Researcher: The target is the phosphate-specific transport system accessory protein PhoU from Corynebacterium.

Target sequence: MRDDYREHLAEFAHNLIVMCDSIKEMASHASRALLSADLTSAEDVLTSVEDVEELRVKCEQQAFQLLALESPVARDLRRVISGTYIVEDLSRMSALMVHIAKVARRRHPDCAVPESMVPYFSEMAKQCLDITATLHDVLVSYDPELALQLARDDDAIDDLHHHIFVLTTQREWPYTTTNAVDVTLLSRYYERYSDHAVQIGARVIYLATGMRPEEYVGGKDERDREATFIRHFDEIQQRYGGTF

Starting minibinder sequence: GKEEQKEFKDIMEIMREIMQEMKELGSNRKSAEEVLEKMEKRIEKWYKKVVQAIKDKNPKNSVRRFLIILLFFLVLLFLRMKRQLDDEDDDDD

Folding the sequences together gives this model.
């Protein structure tokens, strides 16, 4: 009986990792659909989201079984409840990639992103894939240091999003209003995707340490995080800054 | 017994607080984010009560199971409401 419970808990934890892997593939295809105007990749995202939603429902059913039928101890209650929050964040990440794929499909065969903006979105896509790879490792290891790294990487995406917003609101915006709307929405979708990954990281830090992220960071000061952020922003400005 | 009556009273108090949050949502639509924040804090408070009930081992297993199931459905309700708020931000196609 207790061995069956531990197997079911391990299956639940494994399915979170499977969701994360599927979502990483969706993010790769959504970015290809956007940046290469690739209709096949857009359609793959739209098909894959149904599989992710089936897995979400399965994970919620597994959580219910663990809680209602198997009488968890206090530590395992925390794992299953936190896992339920993680399932929702993963599901939201997949929905955001569907939004990107839909924009790409709507503009096909044209690219929704103007040529001068492609480097910004290529960097956002790369950062989101890197964050998702780190998230996978966080879900495997429950290492609070890896989870903290998600927050550092998210700052770079937040800065890219803010920079793109500044560009789209300039008086000298040289593209259509439709382009400005698409670019703003797309950058927001990437930024929100990253935010959800950070929220999962915060849940893992709490699971592993009993502390909120800000409490855990007490020994790791904000200067390391700020220095990484400033350097990354400077690199982006050097590569992609200036006029259109 | 007395322990079951205490746990039942705690549950009813939590349910009454949730009902009040739902009334506030219906009468103040601009405060949807405030209602969600209050719900999250109440879920955390409830979670702590459930953890203590598990550690004390005083409540019967059936009462303890009921408290855990209620916590799970409160979490799902919160997440569904939060998803609906997020979807409203995203429905700009």
């Amino acid at each position: 009986m207790r061995d069956d419970y531990r197997e079911h808990l391990a299956e639940f934890a494994h399915n979170l990792i499977v969701m994360c892997d599927s979502i990483k593939e969706m993010a790769s295809h959504a970015s290809r659909a956007l940046l290469s105007a690739d209709l096949t990749s857009a359609e793959d995202v739209l098909t894959s989201v149904e599989d992710v939603e089936e897995l979400r429902v399965k994970c919620e059913q597994q959580a219910f079984q663990l809680l209602a039928l198997e009488s968890p101890v206090a530590r395992d209650l925390r794992r299953v409840i936190s896992g339920t929050y993680i399932v929702e964040d993963l599901s939201r990440m997949s929905a955001l990639m569907v939004h990107i794929a839909k924009v790409a499909r709507r503009r096909h065969p044209d690219c929704a992103v103007p040529e001068s903006m492609v480097p910004y979105f290529s960097e956002m896509a790369k950062q989101c894939l890197d964050i998702t790879a780190t998230l996978h490792d966080v879900l495997v290891s429950y290492d609070p240091e890896l989870a903290l790294q998600l927050a550092r990487d998210d700052d770079a995406i937040d800065d890219l999003h803010h920079h793109i917003f500044v560009l789209t609101t300039q008086r000298e915006w040289p593209y259509t209003t439709t382009n400005a709307v698409d670019v703003t929405l797309l950058s927001r979708y990437y930024e929100r995707y990253s935010d959800h990954a950070v929220q999962i990281g915060a849940r893992v830090i709490y699971l592993a340490t009993g502390m909120r992220p800000e409490e855990y960071v007490g020994g790791k000061d904000e200067r390391d995080r700020e220095a990484t952020f400033i350097r990354h922003f400077d690199e982006i400005q050097q590569r992609y800054g200036g006029t259109f | 017994g007395k322990e079951e009556q205490k746990e039942f009273k705690d549950i009813m108090e939590i349910m009454r607080e949730i009902m009040q949050e739902m009334k506030e949502l219906g009468s103040n639509r601009k405060s949807a984010e405030e209602v969600l924040e209050k719900m999250e804090k109440r879920i955390e408070k409830w979670y702590k009560k459930v953890v203590q009930a598990i550690k004390d081992k005083n409540p019967k297993n059936s009462v303890r199971r009921f408290l855990i199931i209620l916590l799970f459905f409160l979490v799902l309700l919160f997440l569904r409401m939060k998803r609906q708020l997020d979807d409203e931000d995203d429905d700009d196609d």

All structures and binding effects discussed here are computed predictions, not measurements.

Could the first trial, I43W, weaken the interaction with the target?

Modeller: Yes, it likely weakens it greatly. Binder Ile43, in helix 2, only grazes target Tyr85, and with tryptophan there is no reliable bound model. The large ring may not fit.

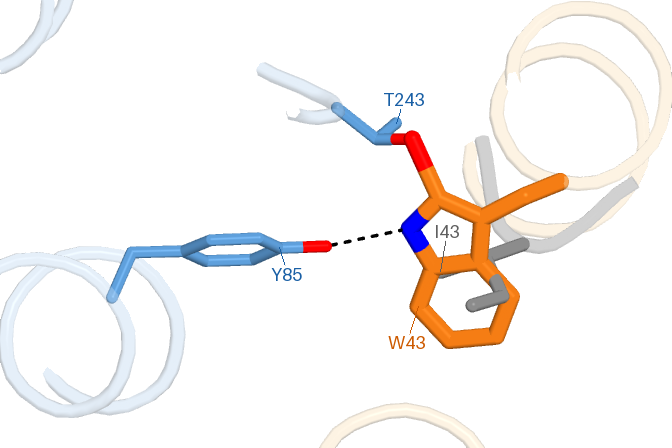
I43W near target Tyr85 and Thr243, with the old side chain gray, the new one orange and target residues blue. Throughout, dashed lines are the polar contacts of just the one model drawn; only those that persist from model to model count as bonds in the text.

Researcher: Is R65L/R83K an upgrade or a downgrade for binding?

Modeller: A large predicted downgrade. In helix 3, binder Arg65 hydrogen-bonds to the backbone of target Ala68, while binder Arg83 forms a salt bridge with target Glu88 and a hydrogen bond with Ser91. The variant cannot be placed confidently, and either mutation could be responsible.

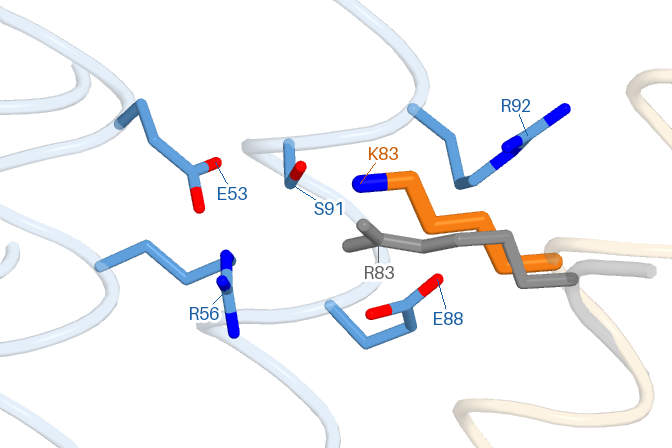
R83K with target Arg56, Glu88, Ser91 and Arg92.

Researcher: Quick check on L71M/R83Q: gain, loss, or wash?

Modeller: A heavy predicted loss. Binder Leu71, in helix 3, rests against target Leu77 and Ile81, and glutamine at 83 removes the charge that pairs with target Glu88. No convincing complex emerges, and the two effects cannot be separated.

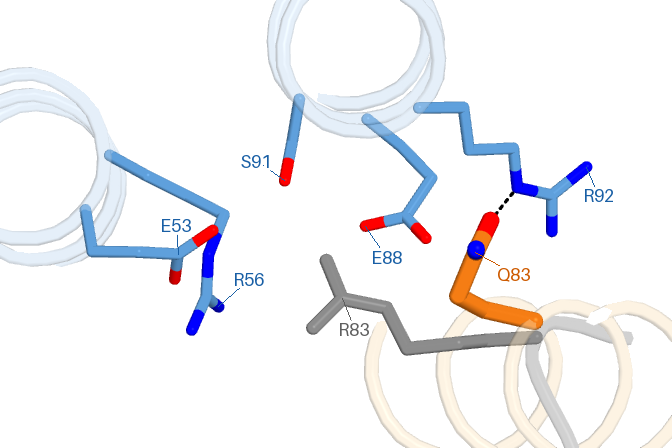
R83Q with target Glu88, Ser91 and Arg92.

Researcher: How does K82N/D90R affect the thermodynamic favourability of binding?

Modeller: It is predicted to go down. Binder position 82 has no steady contact either way, but Asp90 bridges to target Arg92 and Arg192. Arginine touches target Leu96 and His99 yet turns those attractions into likely repulsion, which may outweigh a new bridge from binder Asp86 to target Arg92.

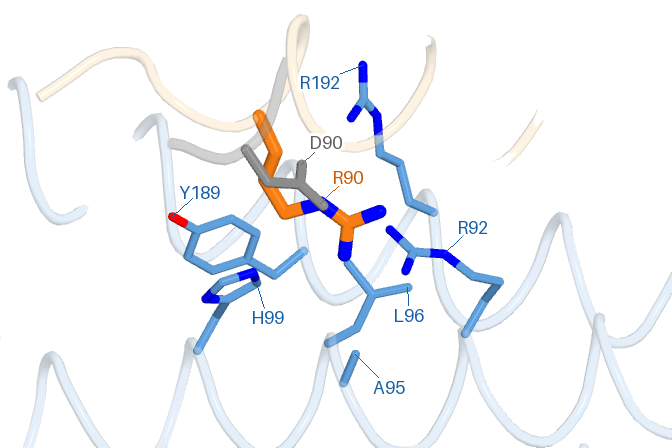
D90R with target Arg92, Leu96, His99 and Arg192.

Researcher: Would Y47H compromise the binder's hold?

Modeller: Yes, the modelled hold loosens. Binder Tyr47, in helix 2, lies against target Leu77 and Arg78. Histidine keeps both and adds Ile81, but binder Leu71 loses target Leu77. The smaller, more polar ring may cover this patch less well.

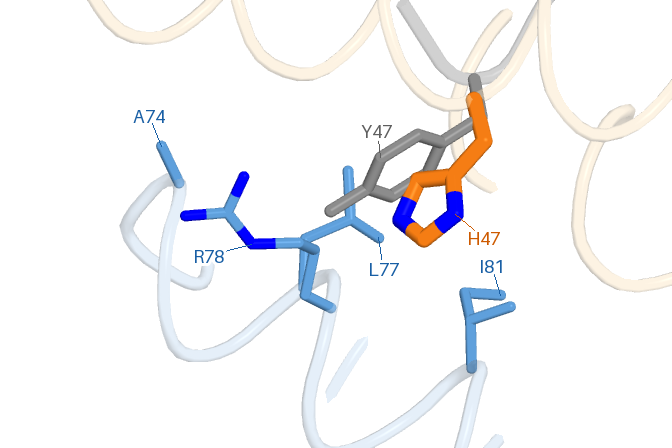
Y47H with target Leu77, Arg78 and Ile81.

Researcher: Could L79Y/D93K weaken the interaction?

Modeller: Yes, it is expected to weaken sharply. Binder Leu79 nestles against target Thr84, Tyr85 and Glu88, whereas the binder's terminal Asp93 has no steady partner. Crowding by tyrosine is plausible, but there is no dependable pose and neither mutation is isolated.

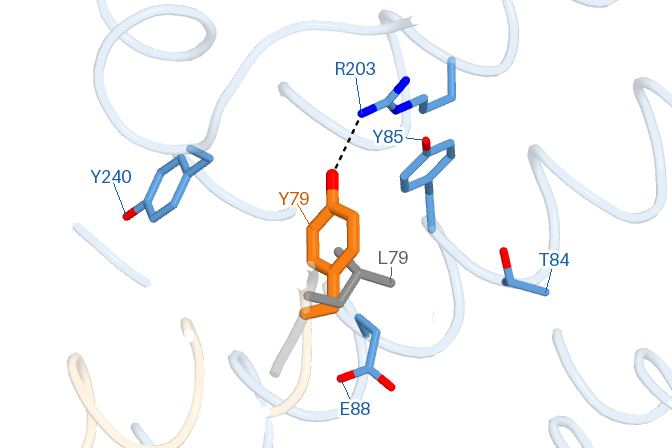
L79Y with target Thr84, Tyr85 and Glu88.

Researcher: Is R83I an upgrade or a downgrade?

Modeller: A large predicted downgrade, with no trustworthy bound structure. Isoleucine cannot reproduce arginine's polar bonds to target Glu88 and Ser91. Arginine's reach and charge may both matter, which also fits the lysine and glutamine variants.

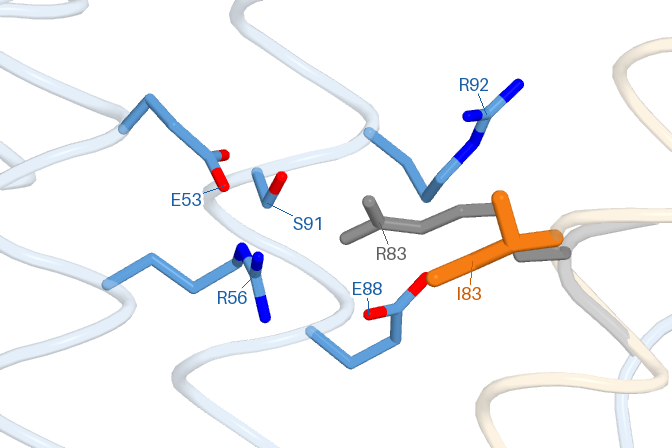
R83I with target Glu88, Ser91 and Arg92.

Researcher: And D87Q: gain, loss, or wash?

Modeller: A predicted gain, so it becomes the current lead. Binder Asp87, late in helix 3, bridges to target Arg92, which glutamine merely brushes. However, binder Arg83 now pairs with target Glu60 and no longer sits close to the like-charged Arg92. Binder Glu40 and Glu44 also reach target Gly242 and Thr243, respectively, so the benefit may be indirect.

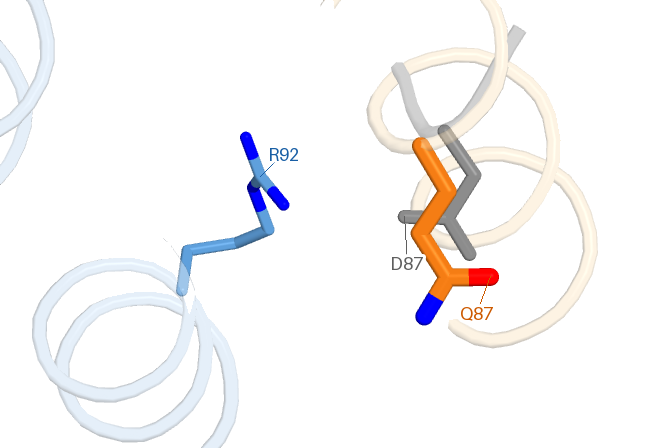
D87Q with target Arg92.

Researcher: With Gln87 carried forward, how does I69E affect the favourability of binding?

Modeller: It goes down in the prediction. Both side chains touch target Ala68 from helix 3, but a charge probably suits that nonpolar spot poorly. Binder Glu44 also loses its hydrogen bond to target Thr243.

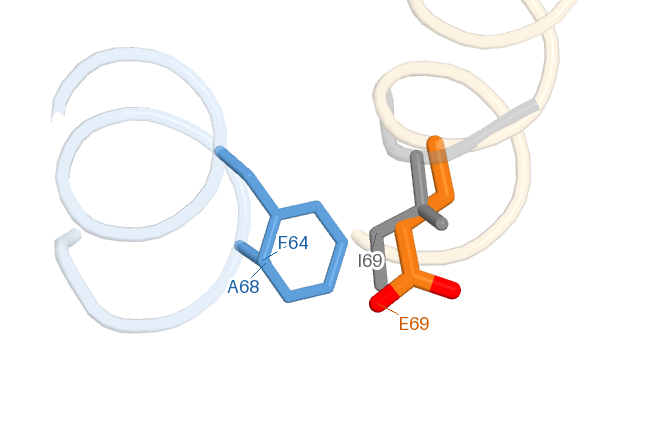
I69E with target Phe64 and Ala68.

Researcher: Would R65I/D86E compromise the hold?

Modeller: Yes, that is the prediction. In the current lead, binder Arg65 hydrogen-bonds to target Ser71 and the Ala68 backbone, which isoleucine's side chain cannot do. Binder Glu86 keeps aspartate's bridge to target Arg92 and adds contact with Tyr240, but links to target Thr243, Glu60 and Arg188 are lost elsewhere. Neither mutation can be blamed alone.

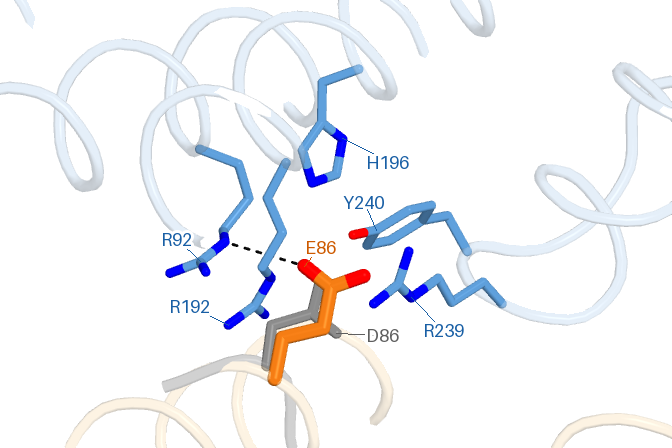
D86E with target Arg92 and Tyr240.

Researcher: Could K48E weaken the interaction?

Modeller: Yes, weaker binding is predicted. Binder position 48, in helix 2, has no steady contact before or after, so direct contacts do not explain it. Elsewhere, binder Lys55 touches target Ala74 but nears the like-charged Arg78, and binder Glu44 loses its bond to target Thr243.

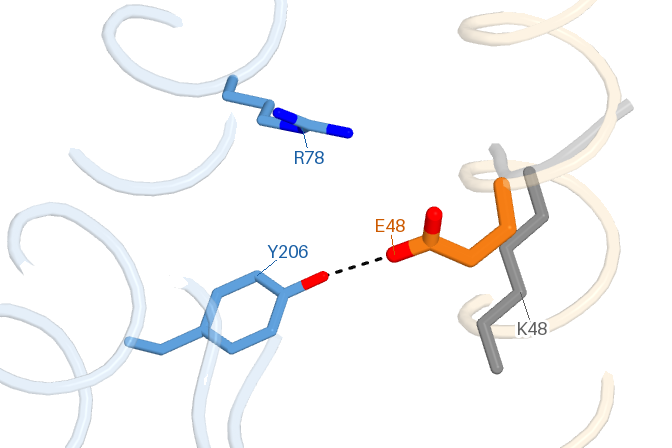
K48E with target Arg78 and Tyr206.

Researcher: Is Y47L/R65I an upgrade or a downgrade?

Modeller: A large downgrade, as modelled. Leucine at binder position 47 keeps target Leu77 but trades Arg78 and Phe244 for Ile81. Position 65 again loses its hydrogen bonds, and binder Glu40 leaves target Gly241 and Gly242 for Arg203. The losses on the two helices may add up.

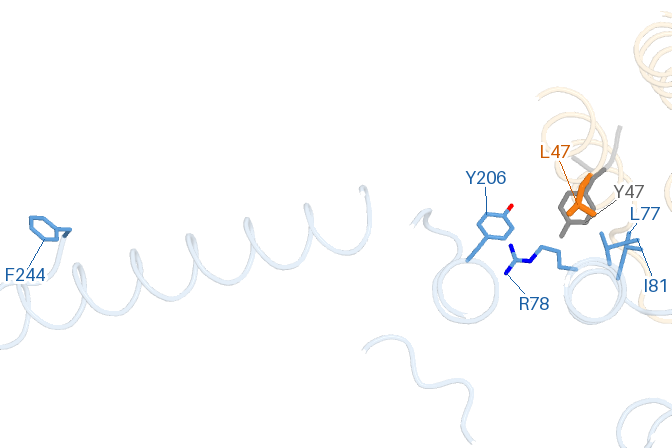
Y47L with target Leu77, Arg78, Ile81 and Phe244.

Researcher: Quick check on R65I/D93L: gain, loss, or wash?

Modeller: A predicted loss. The hydrogen bonds of binder Arg65 go, as do the salt bridges that Asp93 makes in the current lead to target Arg188 and Arg192. The new leucine only skims target Leu185 and Arg188. New hydrogen bonds from the binder's tail to target Arg188 and Tyr189 apparently do not compensate.

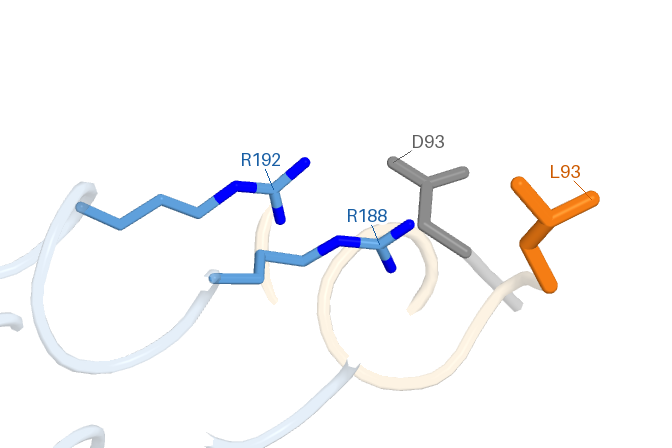
D93L with target Arg188 and Arg192.

Researcher: How does D89G affect the favourability of binding?

Modeller: It is computed to fall. Binder Asp89 makes a backbone hydrogen bond to target Arg188, while glycine has no steady contact and may loosen the end of helix 3. The bond from binder Glu44 to target Thr243 also disappears.

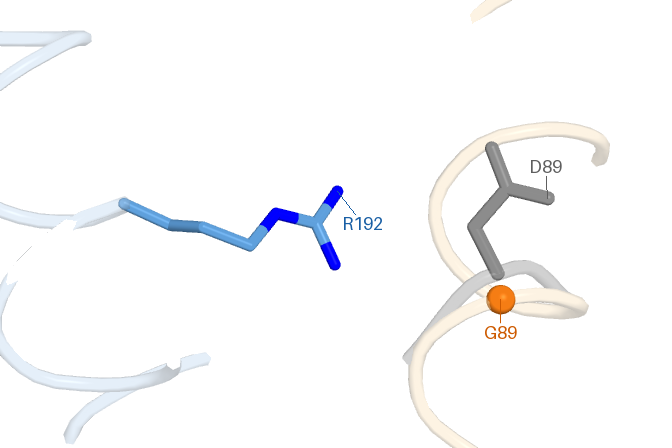
D89G with target Arg192.

Researcher: Would D91H compromise the hold?

Modeller: Unlikely; the predicted hold stays about the same, and the current lead is unchanged. Binder Asp91 hardly reaches target His99 and Arg188. Histidine leans on target Leu185, and the backbone of binder Asp90 bonds to target Tyr189, with no evident net benefit.

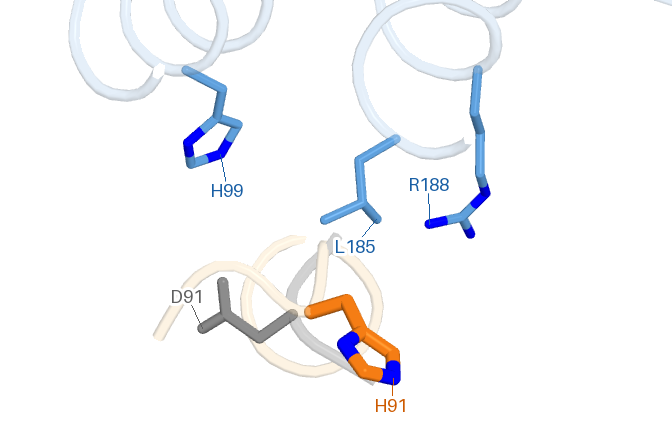
D91H with target His99, Leu185 and Arg188.

Researcher: Could R80G/D93L weaken the interaction?

Modeller: Unlikely; it is predicted to strengthen it, and both mutations join the current lead. Removing binder Arg80 from helix 3 sacrifices a bridge to target Glu60 but takes a positive charge away from target Arg56. Binder Leu93 swaps aspartate's salt bridges for nonpolar contact with target Val181 and Leu185. Elsewhere, binder Asp89 gains a bridge to target Arg192, while binder Arg83 loses its own to Glu60. Less repulsion and better tail packing could both help, but neither mutation is tested alone.

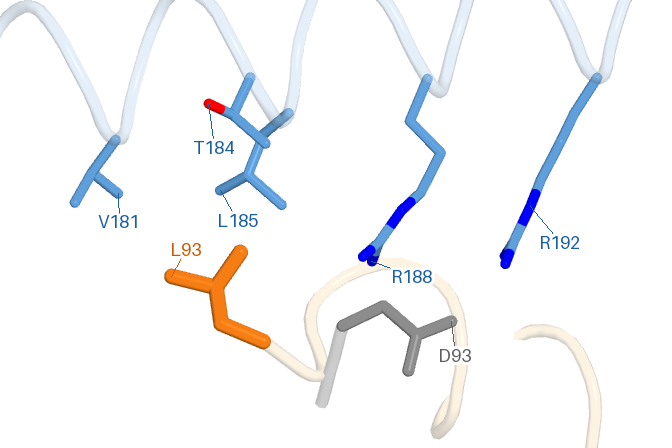
D93L with target Val181, Leu185, Arg188 and Arg192.

Researcher: On that lead, is Y47L alone an upgrade or a downgrade?

Modeller: A predicted downgrade. Leucine again gives up target Arg78 and Phe244 for Ile81, and binder Ile68 and Phe72 lose target Pro72 and Thr84, respectively. Together with the histidine result, this suggests the site prefers tyrosine's long aromatic side chain.

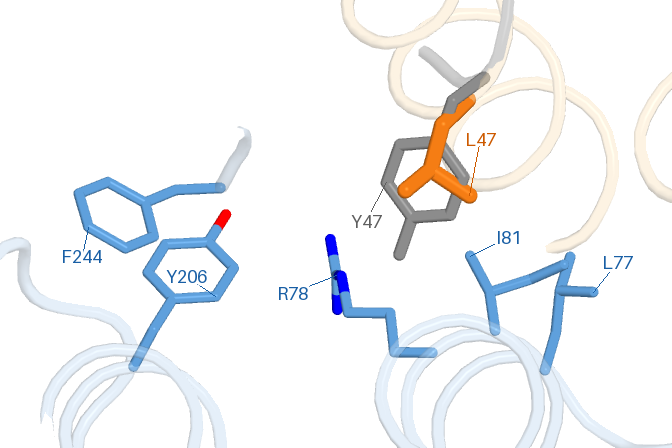
Y47L with target Leu77, Arg78, Ile81 and Phe244.

Researcher: And Q87D: gain, loss, or wash?

Modeller: A computed loss. Binder Gln87 only brushes target Arg92, and the restored aspartate does not recover its salt bridge. Binder Asp86 gains one to target Arg192, but binder Ile54 and Lys55 lose contacts at target Val73 and Ala74. Local contacts do not explain the preference for glutamine.

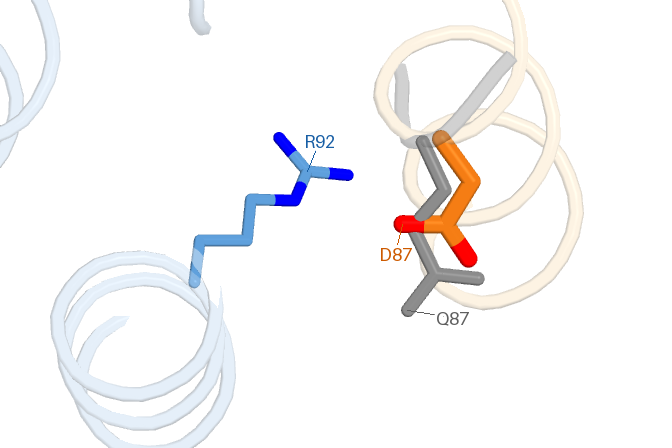
Q87D with target Arg92.

Researcher: Which design is best overall?

Modeller: The R80G/D87Q/D93L variant, which has a confidently modelled interface and is predicted to bind better than the start.

Final sequence: GKEEQKEFKDIMEIMREIMQEMKELGSNRKSAEEVLEKMEKRIEKWYKKVVQAIKDKNPKNSVRRFLIILLFFLVLLFLGMKRQLDQEDDDDL

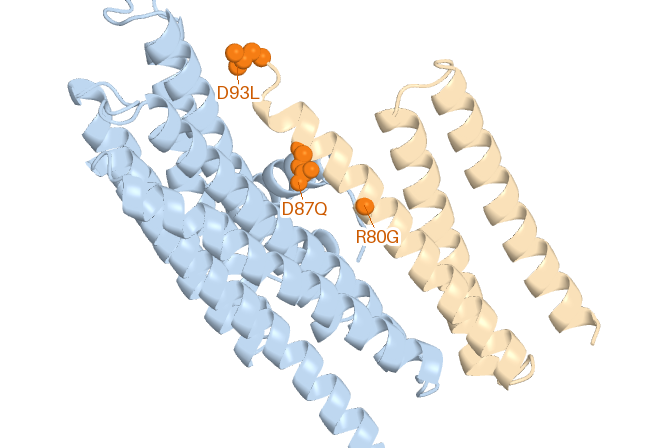
The whole final complex, with the target pale blue, the binder pale orange and side chains that differ from the start as orange spheres.

Researcher: What does this target want from a binder?

Modeller: The predictions favor a nonpolar face on helix 3, where binder Ile68, Ile69, Phe72, Val75, Phe78 and Leu79 cover the target surface around Phe64, Leu67, Ala68, Thr84 and Tyr85. Much of that rests on contacts alone. Single mutations support tyrosine at binder position 47, isoleucine over glutamate at 69, arginine at 83 facing target Glu88, and glutamine over aspartate at 87.

Near the binder's end, they favor aspartates at 89 and 90 against target Arg92, Arg188 and Arg192. Leucine at 93 is favored when paired with glycine at 80, and position 91 tolerates histidine.

They argue against tryptophan at 43, glutamate at 48 and glycine at 89. Replacing binder Arg65, enlarging Leu79 or reversing the charge of Asp90 also looks risky, though that evidence comes only from paired mutations.